Researcher: The target is a galectin from Sauria, with this sequence: LSIFLSFFPYPILSCPIHLSYPIYCIIYLIIYQVTPFFQKFHINLKAGNNTAFHLNPRFDENTIVRNSNLNMRWGSEERHLPCGMPLLRGQPFTIWIQCEAHCFKVAVNGLHQFEYNHRIHNLLQINLLEVDGDITLANIQA

The starting antibody Fv, numbered sequentially along each chain, is: VH: QVQLQQSGADLVRPGASVKLSCTASGFTFSFSFYHWVKQRPEQGLEWIGRIIPIRGTTKYAPKFQDKATLTADTSSNTAYLQLSSLTSEDTAVYYCGRGFFLESWGQGTTLTVSS VL: DIVMTQSQKLMSTSVGDRVSITCKASQIINKELAWYQQKPGQSPKPLIYLASFRHTGVPDRFTGSGSGTDFTLTINNVQSDDLADYFCLQNKNTPYTFGAGTKLELK

Co-folded model of the target and the binder:
């Protein structure tokens, strides 16, 4: 099932997703930043009230924070950027999130950036994509 | 920087099939869309379809659904366009393109179908 | 299928002029429109994506504008090197579709 979304300059976007069996999910996001007061945005992959994967670019900190919120508690942040900060203010970009058995792989603008090991085990519970922050979303493909 | 290298010009007879190739370098092959576009002088540019190599999933323009088959080989970083049951209407330049916005294009492959 | 109409088939201009090339979509495509330049014997060269963003290496005299159904490529301070065909493309819905092109020539 592929979901196409138009530009959404203001609201939080929530859309259902289905991880395929075997577990490979491609989330291709085309995001560009409108010149706003906000300094960050996030992409959440959710399983009920749990955030299995919180992907949080922070332009004001020049980093991308990755974490999970499980049972209403945030875990340890992952901030290492082996390839440096791939996102520039005012430039459109693409983000790929690929779900594999052991991790999520993240690519920006066609280049692999990092992995994030799964912190939940039942990946089929991951059924919701959220995008929030002061960004404009041109397309999502899952 | 992405480079797309297409296979060379081809001359084929009507009724045959041909397989055109497009090899990518400079980016991870699996993290993109690969498109094929047909160009004829009087018909302009026509989008044939696209493939997502990691999943092998395709979409085709309806006009090409029974003419074209798109495949990809991630081990060789190559996308393929197969055209079947060739006619003179298939004489054209064929381009491969990369990315959602077709932001990278190959040099084109000239196909001539002649009896 | 979404039909992309470039009503100007041929435009004549002079070096230094400002030229506007139009493209109209048969359905709302928001900003999912790109512009390409093509010279004889060459593959299309990307100019503009998302209606208004220049690709890397494209001179700032090329600007894109519009949203919804009506789009414009503007070339300021036209140079002789700008002699080419110009095509729009919508990528909102498959099949992706191109305009028929506008040929720009110098007087």
């Amino acid at each position: 099932l592929s979901i196409f979304l138009s530009f959404f300059p203001y609201p939080i976007l929530s859309c259902p997703i289905h991880l395929s069996y075997p577990i490979y999910c491609i989330i291709y996001l085309i995001i560009y930043q409108v010149t706003p007061f906000f300094q960050k945005f996030h992409i959440n992959l959710k399983a009920g009230n749990n955030t299995a994967f919180h992907l949080n670019p922070r332009f004001d900190e020049n980093t991308i924070v990755r974490n999970s919120n499980l049972n209403m508690r945030w875990g340890s942040e992952e901030r290492h950027l082996p390839c440096g900060m791939p996102l520039l203010r005012g430039q459109p970009f693409t983000i790929w999130i690929q779900c594999e058995a052991h991790c999520f792989k993240v690519a920006v603008n066609g280049l692999h950036q990092f992995e994030y090991n799964h912190r939940i085990h039942n990946l089929l519970q991951i059924n919701l994509l959220e995008v929030d922050g002061d960004i404009t979303l041109a397309n999502i493909q899952a | 920087q992405v480079q797309l290298q297409q296979s060379g010009a081809d001359l084929v007879r009507p009724g045959a099939s041909v397989k055109l190739s497009c090899t990518a370098s400079g980016f991870t092959f699996s993290f993109s869309f690969y498109h094929w576009v047909k160009q004829r002088p009087e018909q302009g540019l026509e989008w044939i379809g696209r493939i997502i190599p990691i999943r092998g999933t395709t979409k085709y323009a309806p006009k090409f659904q029974d003419k074209a088959t798109l495949t990809a080989d991630t081990s060789s970083n190559t996308a393929y366009l197969q055209l079947s049951s060739l006619t003179s209407e298939d004489t054209a330049v064929y381009y491969c393109g990369r990315g959602f916005f077709l932001e990278s294009w190959g040099q084109g492959t000239t196909l001539t179908v002649s009896s | 299928d979404i039909v992309m109409t470039q009503s100007q088939k041929l435009m004549s201009t002079s070096v230094g002029d400002r030229v506007s090339i139009t493209c109209k979509a048969s359905q709302i495509i928001n900003k999912e429109l790109a512009w390409y330049q093509q010279k004889p014997g060459q593959s299309p060269k990307p100019l503009i994506y998302l209606a208004s963003f220049r690709h890397t290496g494209v001179p700032d005299r090329f600007t894109g504008s519009g949203s919804g159904t009506d789009f414009t490529l503007t070339i300021n301070n036209v140079q002789s090197d700008d002699l080419a065909d110009y095509f729009c493309l919508q990528n909102k819905n498959t099949p992706y579709t191109f305009g028929a092109g506008t040929k720009l020539e110098l007087k």

Modeller: All the structures and effects we discuss are predictions from a model, and none has been checked by experiment.

Researcher: The first trial combines VH Ile54→Tyr in CDR-H2 with VL Phe53→Gln in CDR-L2. What do the original residues do?

Modeller: VH Ile54 rests on the target's Ile26, and VL Phe53 lies against its Tyr32 and Pro92. The variant ranks far worse than the starting design, our parent, and has no reliable pose. Tyrosine may crowd the first site, or glutamine may be a poor replacement for a nonpolar ring at the second.

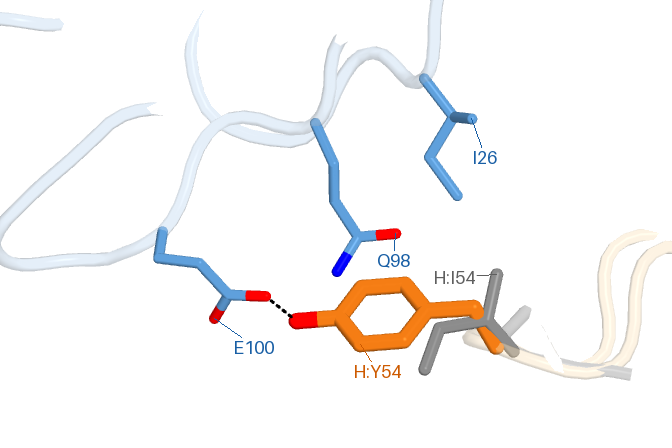
VH Ile54→Tyr beside target Ile26, Gln98 and Glu100, with the old side chain gray, the new one orange and target residues blue. Each close-up shows one of several predicted models, with close polar atoms joined by dashes; the text follows the consensus of the predictions, so the two can differ.

Researcher: What about VH Phe31→Ala together with VH Phe100→Leu?

Modeller: VH Phe31, in CDR-H1, covers target Trp96, Gln98, Ala107 and His112, while VH Phe100, in CDR-H3, meets Tyr28, Ile30 and Asn139. The result is a large predicted loss, with no dependable placement of the antibody. Flat rings suit the exposed face of target strands, and smaller side chains probably cover it poorly, though I cannot divide the cost between them.

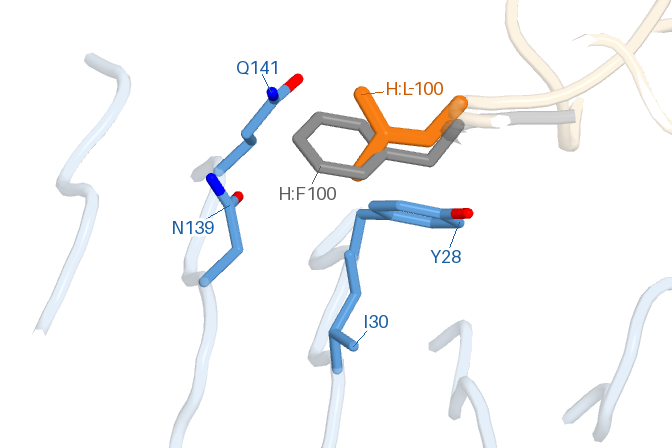
VH Phe100→Leu near target Tyr28, Ile30, Asn139 and Gln141.

Researcher: Suppose VH Ile54→Tyr is paired with VL Tyr49→His.

Modeller: Besides the VH Ile54 contact with target Ile26, this involves a framework residue, VL Tyr49, which leans on target Pro92. The pair ranks worse, and its pose is uncertain. Proline packs well against aromatic rings, and the smaller, more polar histidine may offer it less. Both losses with VH Tyr54 include another substitution, so its own effect is unresolved.

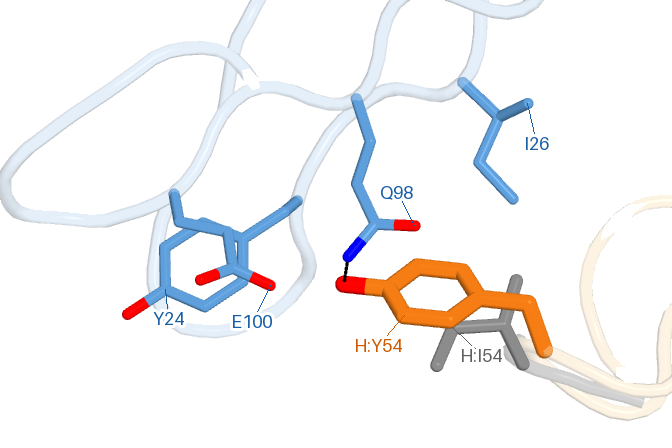
VH Ile54→Tyr with target Tyr24, Ile26, Gln98 and Glu100.

Researcher: And VL Phe53→Tyr alone?

Modeller: That adds a hydroxyl to the ring lying on target Tyr32 and Pro92. It is computed to be unfavorable. The hydroxyl might be awkward to accommodate in this parent, but without a trustworthy pose that is conjecture.

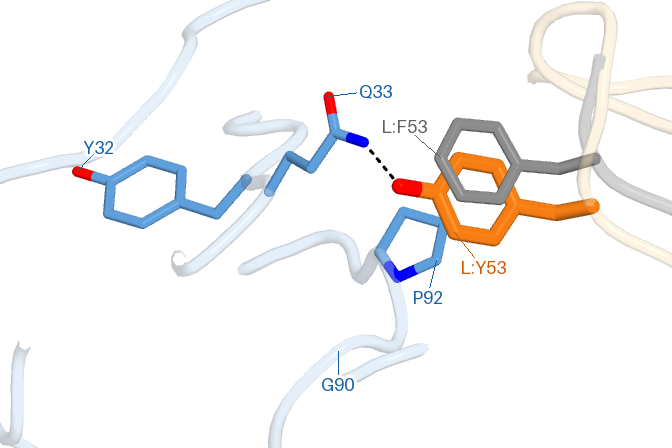
VL Phe53→Tyr near target Tyr32, Gln33, Gly90 and Pro92.

Researcher: How does VH Ser32→Pro with VL Lys31→Ile fare?

Modeller: VH Ser32 only grazes target Trp96, and VL Lys31, in CDR-L1, lies against Phe7 in a target loop. Predicted affinity decreases sharply, and no convincing complex emerges. Proline restricts the backbone and could distort CDR-H1 between the contacting rings of VH Phe31 and Phe33. Replacing the flexible, charged lysine could matter too.

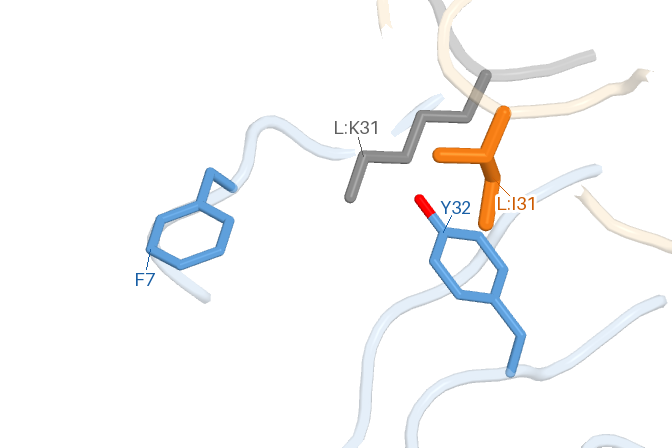
VL Lys31→Ile beside target Phe7 and Tyr32.

Researcher: What happens with VL Phe53→Val?

Modeller: The ring against target Tyr32 and Pro92 gives way to a short, branched side chain. This ranks far worse, with the binding arrangement unresolved. Valine is still nonpolar, so I infer that this position needs the reach or flat face of a ring as well.

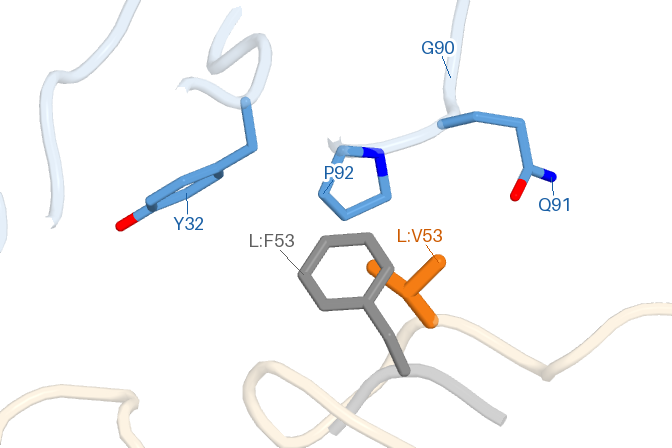
VL Phe53→Val with target Tyr32, Gly90, Gln91 and Pro92.

Researcher: Next is VH Ser30→Tyr, in CDR-H1.

Modeller: The serine makes only glancing contact with target Trp96. The substitution gives a predicted loss and leaves the pose in doubt. A large ring may not suit this part of the loop, although there are no reliable contacts to confirm that.

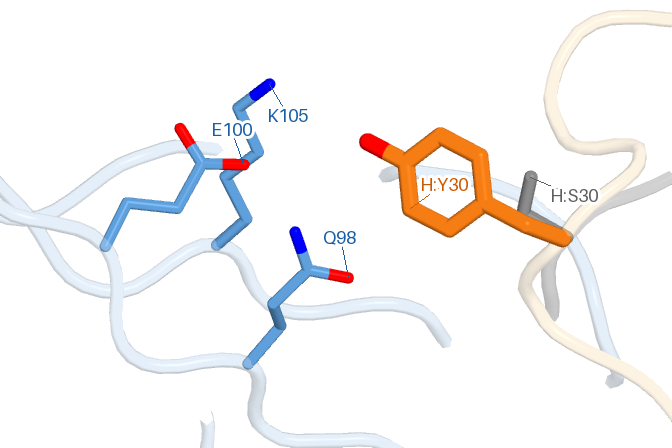
VH Ser30→Tyr near target Gln98, Glu100 and Lys105.

Researcher: And VH Phe31→Gly with VH Phe100→Arg?

Modeller: These are again the rings on the target's Trp96 patch and its Tyr28 and Ile30 patch. The combination is computed to be strongly unfavorable and cannot be placed with confidence. Glycine removes a side chain entirely, and arginine brings charge to a largely nonpolar surface. As with alanine and leucine, the inference is that at least one ring matters greatly.

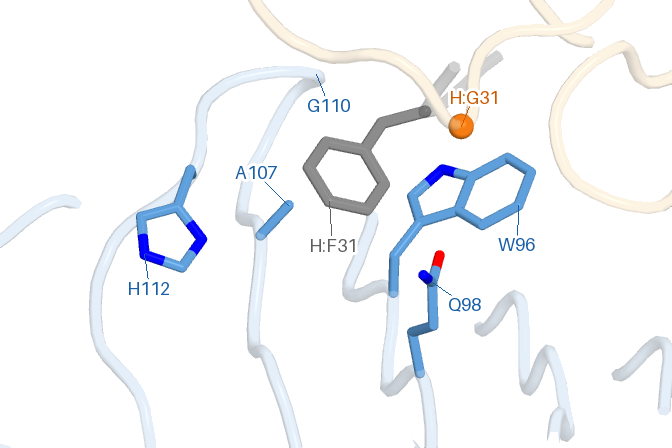
VH Phe31→Gly, overlaid on the parent's pose, with target Trp96, Gln98, Ala107, Gly110 and His112.

Researcher: What about VL Glu32→Leu, in CDR-L1, together with VL Phe53→Tyr?

Modeller: VL Glu32 brushes target Ala138 and Asn139, and VL Phe53 sits on Tyr32 and Pro92. This variant ranks far better and becomes the parent. VL Leu32 packs against target Asn139, while VL Tyr53 keeps Pro92 but leaves Tyr32.

Contacts shift elsewhere too. VH Ile54 moves from target Ile26 to Gln98, and VH Arg55 gains a hydrogen bond to the backbone of target Tyr24. VH Phe100 lets go of target Asn139, and VL Lys31 of target Phe7. Since the tyrosine alone was unfavorable, the leucine probably drives the gain, possibly in cooperation with it. A nonpolar side chain can settle against the target without the cost of stripping water from a carboxylate.

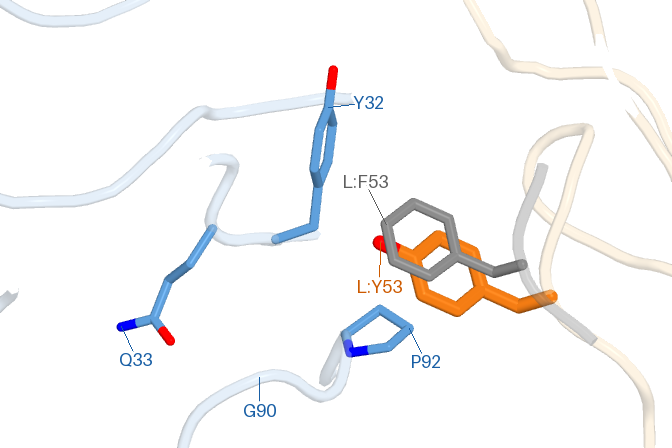
VL Phe53→Tyr alongside target Tyr32, Gln33, Gly90 and Pro92.

Researcher: From that parent, what do VH Ser32→Ala and VH Ile54→Leu do?

Modeller: The serine skims target Trp96, and the isoleucine now rests on target Gln98. Predicted affinity decreases. VH Ala32 still only skims Trp96, while VH Leu54 reaches both Ile26 and Gln98. VH Phe100 regains target Asn139, but VL Leu32 loses it, and VH Phe31 loses target Lys105 and His112. The added packing seems to come at the expense of more useful contacts, though either substitution could be responsible.

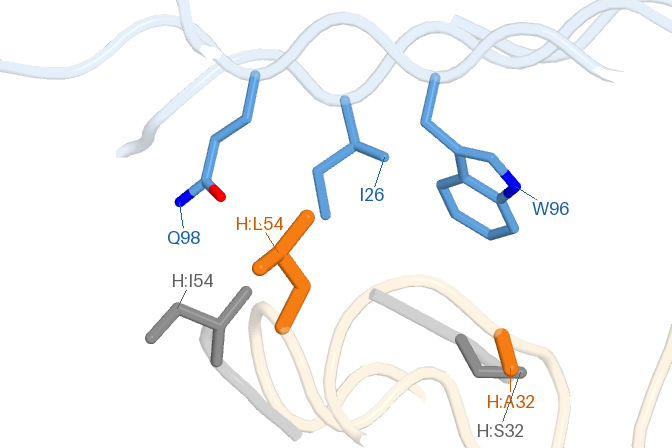
VH Ile54→Leu and VH Ser32→Ala near target Ile26, Trp96 and Gln98.

Researcher: How about VH Ser30→Trp with VH Arg98→Phe?

Modeller: VH Ser30 lightly touches target Trp96 and Gln98, and VH Arg98, at the base of CDR-H3, just reaches target Gly110. There is a large predicted loss. Neither new ring finds a lasting contact with the target, so they add nonpolar bulk with no evident return. An arginine at this position also often supports the shape of CDR-H3.

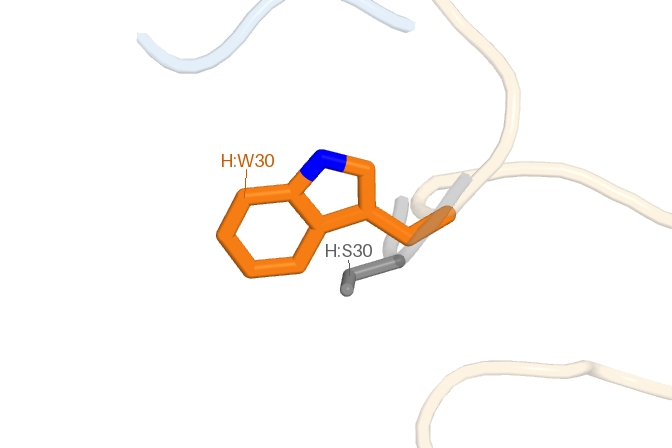
VH Ser30→Trp, with no target residue near enough to be drawn.

Researcher: And VH Ile54→Val by itself?

Modeller: This trims a carbon from the side chain resting on target Gln98. Predicted affinity increases, and the valine is carried into the new parent. It still packs on Gln98, so the contacts do not explain the gain. A compact side chain may simply fit more easily, which would agree with the losses in variants containing leucine or tyrosine here.

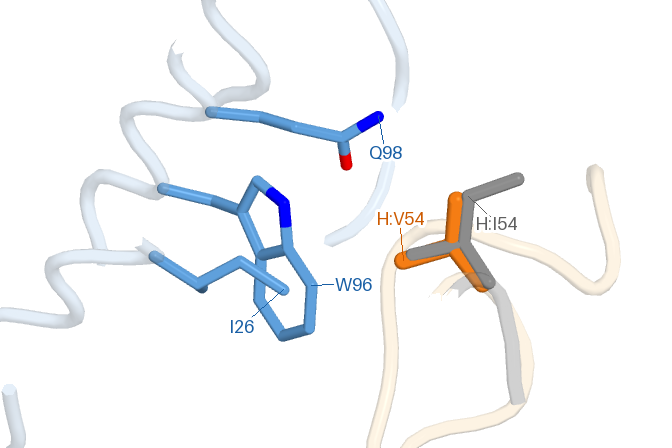
VH Ile54→Val with target Ile26, Trp96 and Gln98.

Researcher: What does VH Phe27→Tyr do?

Modeller: In the parent, this CDR-H1 ring lies on target Leu111. The variant ranks about the same, so the parent stays. Tyrosine keeps that contact, and its hydroxyl appears to make little difference.

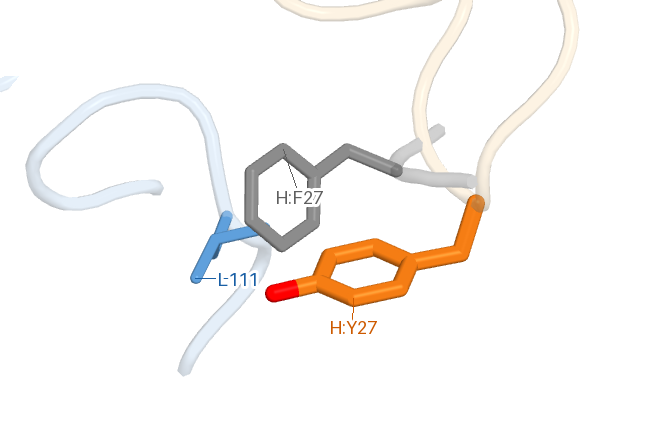
VH Phe27→Tyr beside target Leu111.

Researcher: Take VH Ser32→Asp with VH Phe100→Leu.

Modeller: VH Ser32 remains at the fringe of target Trp96, and VH Phe100 now spans target Tyr28, Ile30 and Gln141. The pair ranks far worse and yields no credible pose. Aspartate would put a charge beside the target's indole ring, and leucine would cover less surface than phenylalanine. Every variant lacking VH Phe100 loses heavily, but always with a second substitution present.

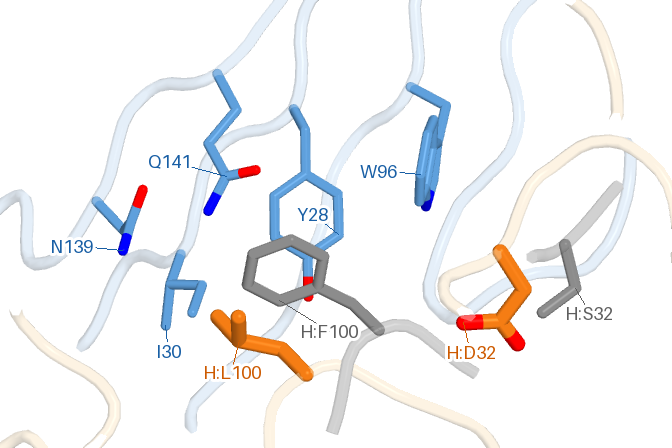
VH Phe100→Leu and VH Ser32→Asp among target Tyr28, Ile30, Trp96, Asn139 and Gln141.

Researcher: What about VL Asn30→Trp, in CDR-L1?

Modeller: In this parent the asparagine hardly reaches target Phe7. The substitution is computed to be strongly unfavorable. The tryptophan does pack on Phe7, and VH Phe33, Val54 and Phe100 pick up target Gln141, Ile26 and Asn139, respectively. However, VH Arg55 loses its hydrogen bonds to the backbone of target Tyr24 and Cys99, and its salt bridge to Glu100. The bulky ring may shift the whole Fv, exchanging well-aligned polar bonds for less valuable packing.

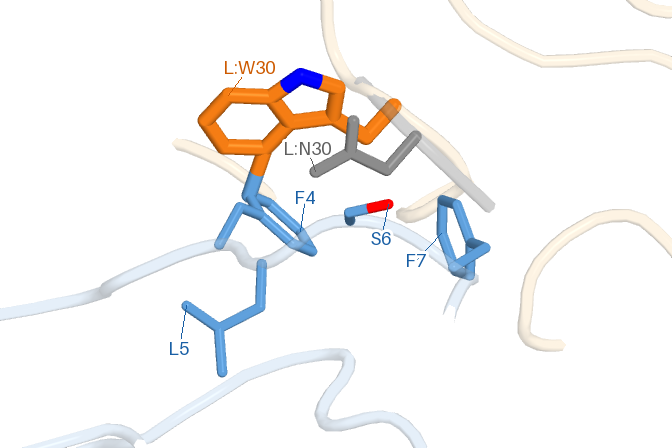
VL Asn30→Trp near target Phe4, Leu5, Ser6 and Phe7.

Researcher: And VH Phe101→Ile, in CDR-H3?

Modeller: That phenylalanine sits against target Ile30. The variant ranks worse. Isoleucine holds no stable contact with the target, presumably because it is too short. VH Phe100 gains target Asn139, but VH Arg55 again loses the Cys99 backbone bond and the Glu100 salt bridge, suggesting that the ring helps position the wider interface.

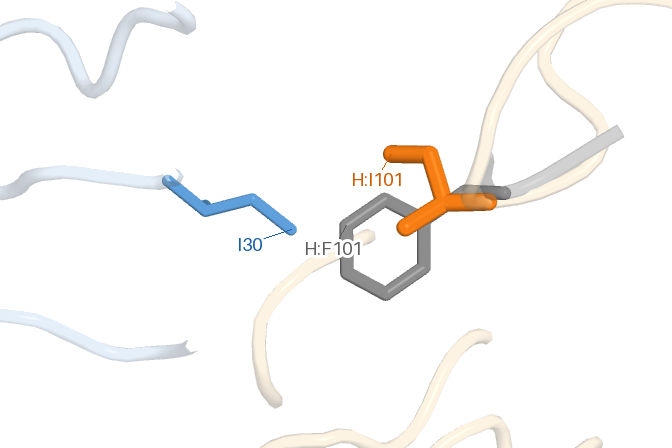
VH Phe101→Ile beside target Ile30.

Researcher: How does VH Phe27→His with VL Leu32→Met turn out?

Modeller: VH Phe27 rests on target Leu111, and VL Leu32 on target Asn139. Together the substitutions give a predicted gain, and both are kept. VH His27 only grazes Leu111, while VL Met32 packs against Ala138 as well as Asn139. Methionine's longer, flexible chain plausibly follows this strand more closely, but neither substitution appears alone, so the credit stays with the pair.

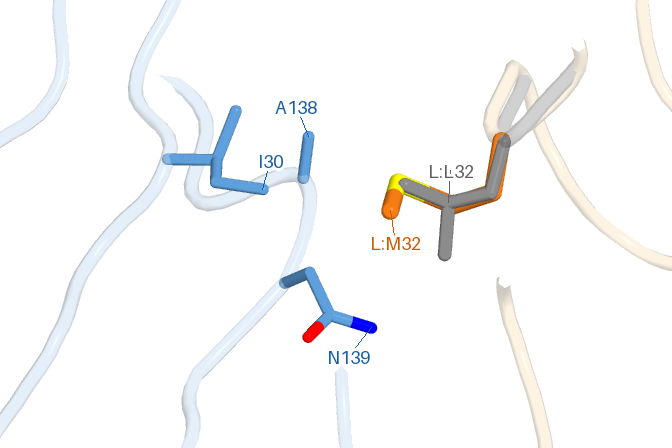
VL Leu32→Met with target Ile30, Ala138 and Asn139.

Researcher: Which design ranks best overall?

Modeller: That last variant, which carries VH Phe27→His, VH Ile54→Val, VL Glu32→Met and VL Phe53→Tyr relative to the start. It ranks far better than the starting design, and its interface is predicted with confidence.

Its sequences are: VH: QVQLQQSGADLVRPGASVKLSCTASGHTFSFSFYHWVKQRPEQGLEWIGRIIPVRGTTKYAPKFQDKATLTADTSSNTAYLQLSSLTSEDTAVYYCGRGFFLESWGQGTTLTVSS VL: DIVMTQSQKLMSTSVGDRVSITCKASQIINKMLAWYQQKPGQSPKPLIYLASYRHTGVPDRFTGSGSGTDFTLTINNVQSDDLADYFCLQNKNTPYTFGAGTKLELK

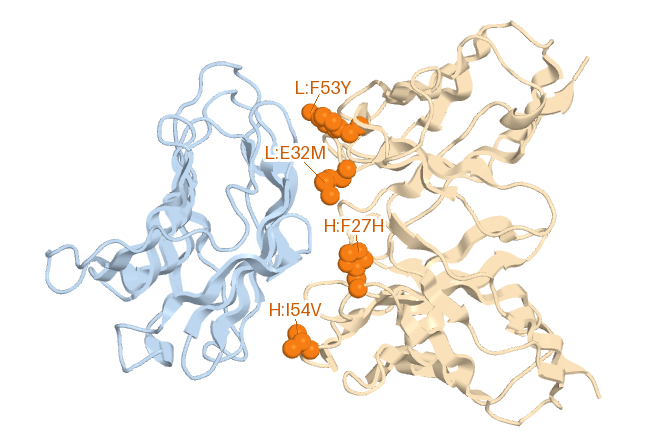
The whole final complex, with the target pale blue, the antibody pale orange and the side chains that differ from the start as orange spheres.

Researcher: So what does this target want from a binder?

Modeller: The predictions favor aromatic and other nonpolar side chains across its strands. VH Phe31, Phe33 and Ile52 gather around target Trp96, while VH Phe100 and Phe101 cover the Tyr28 and Ile30 patch. VL Tyr49, Leu50 and Tyr53 meet target Pro92, where a ring at VL 53 appears preferable, although tyrosine there is unfavorable alone. VH Arg55 supplies a polar anchor to target Glu100 and the backbone of Tyr24 and Cys99.

They also favor compact valine at VH 54, against target Gln98, and an uncharged, flexible side chain at VL 32, against target Ala138 and Asn139. VH 27 seems tolerant of different rings. They disfavor shrinking the central aromatics, adding large rings at VH 30 or VL 30 and, on evidence from paired substitutions only, replacing VH Ser32. Extra packing is not expected to help when it costs VH Arg55 its bonds to the target.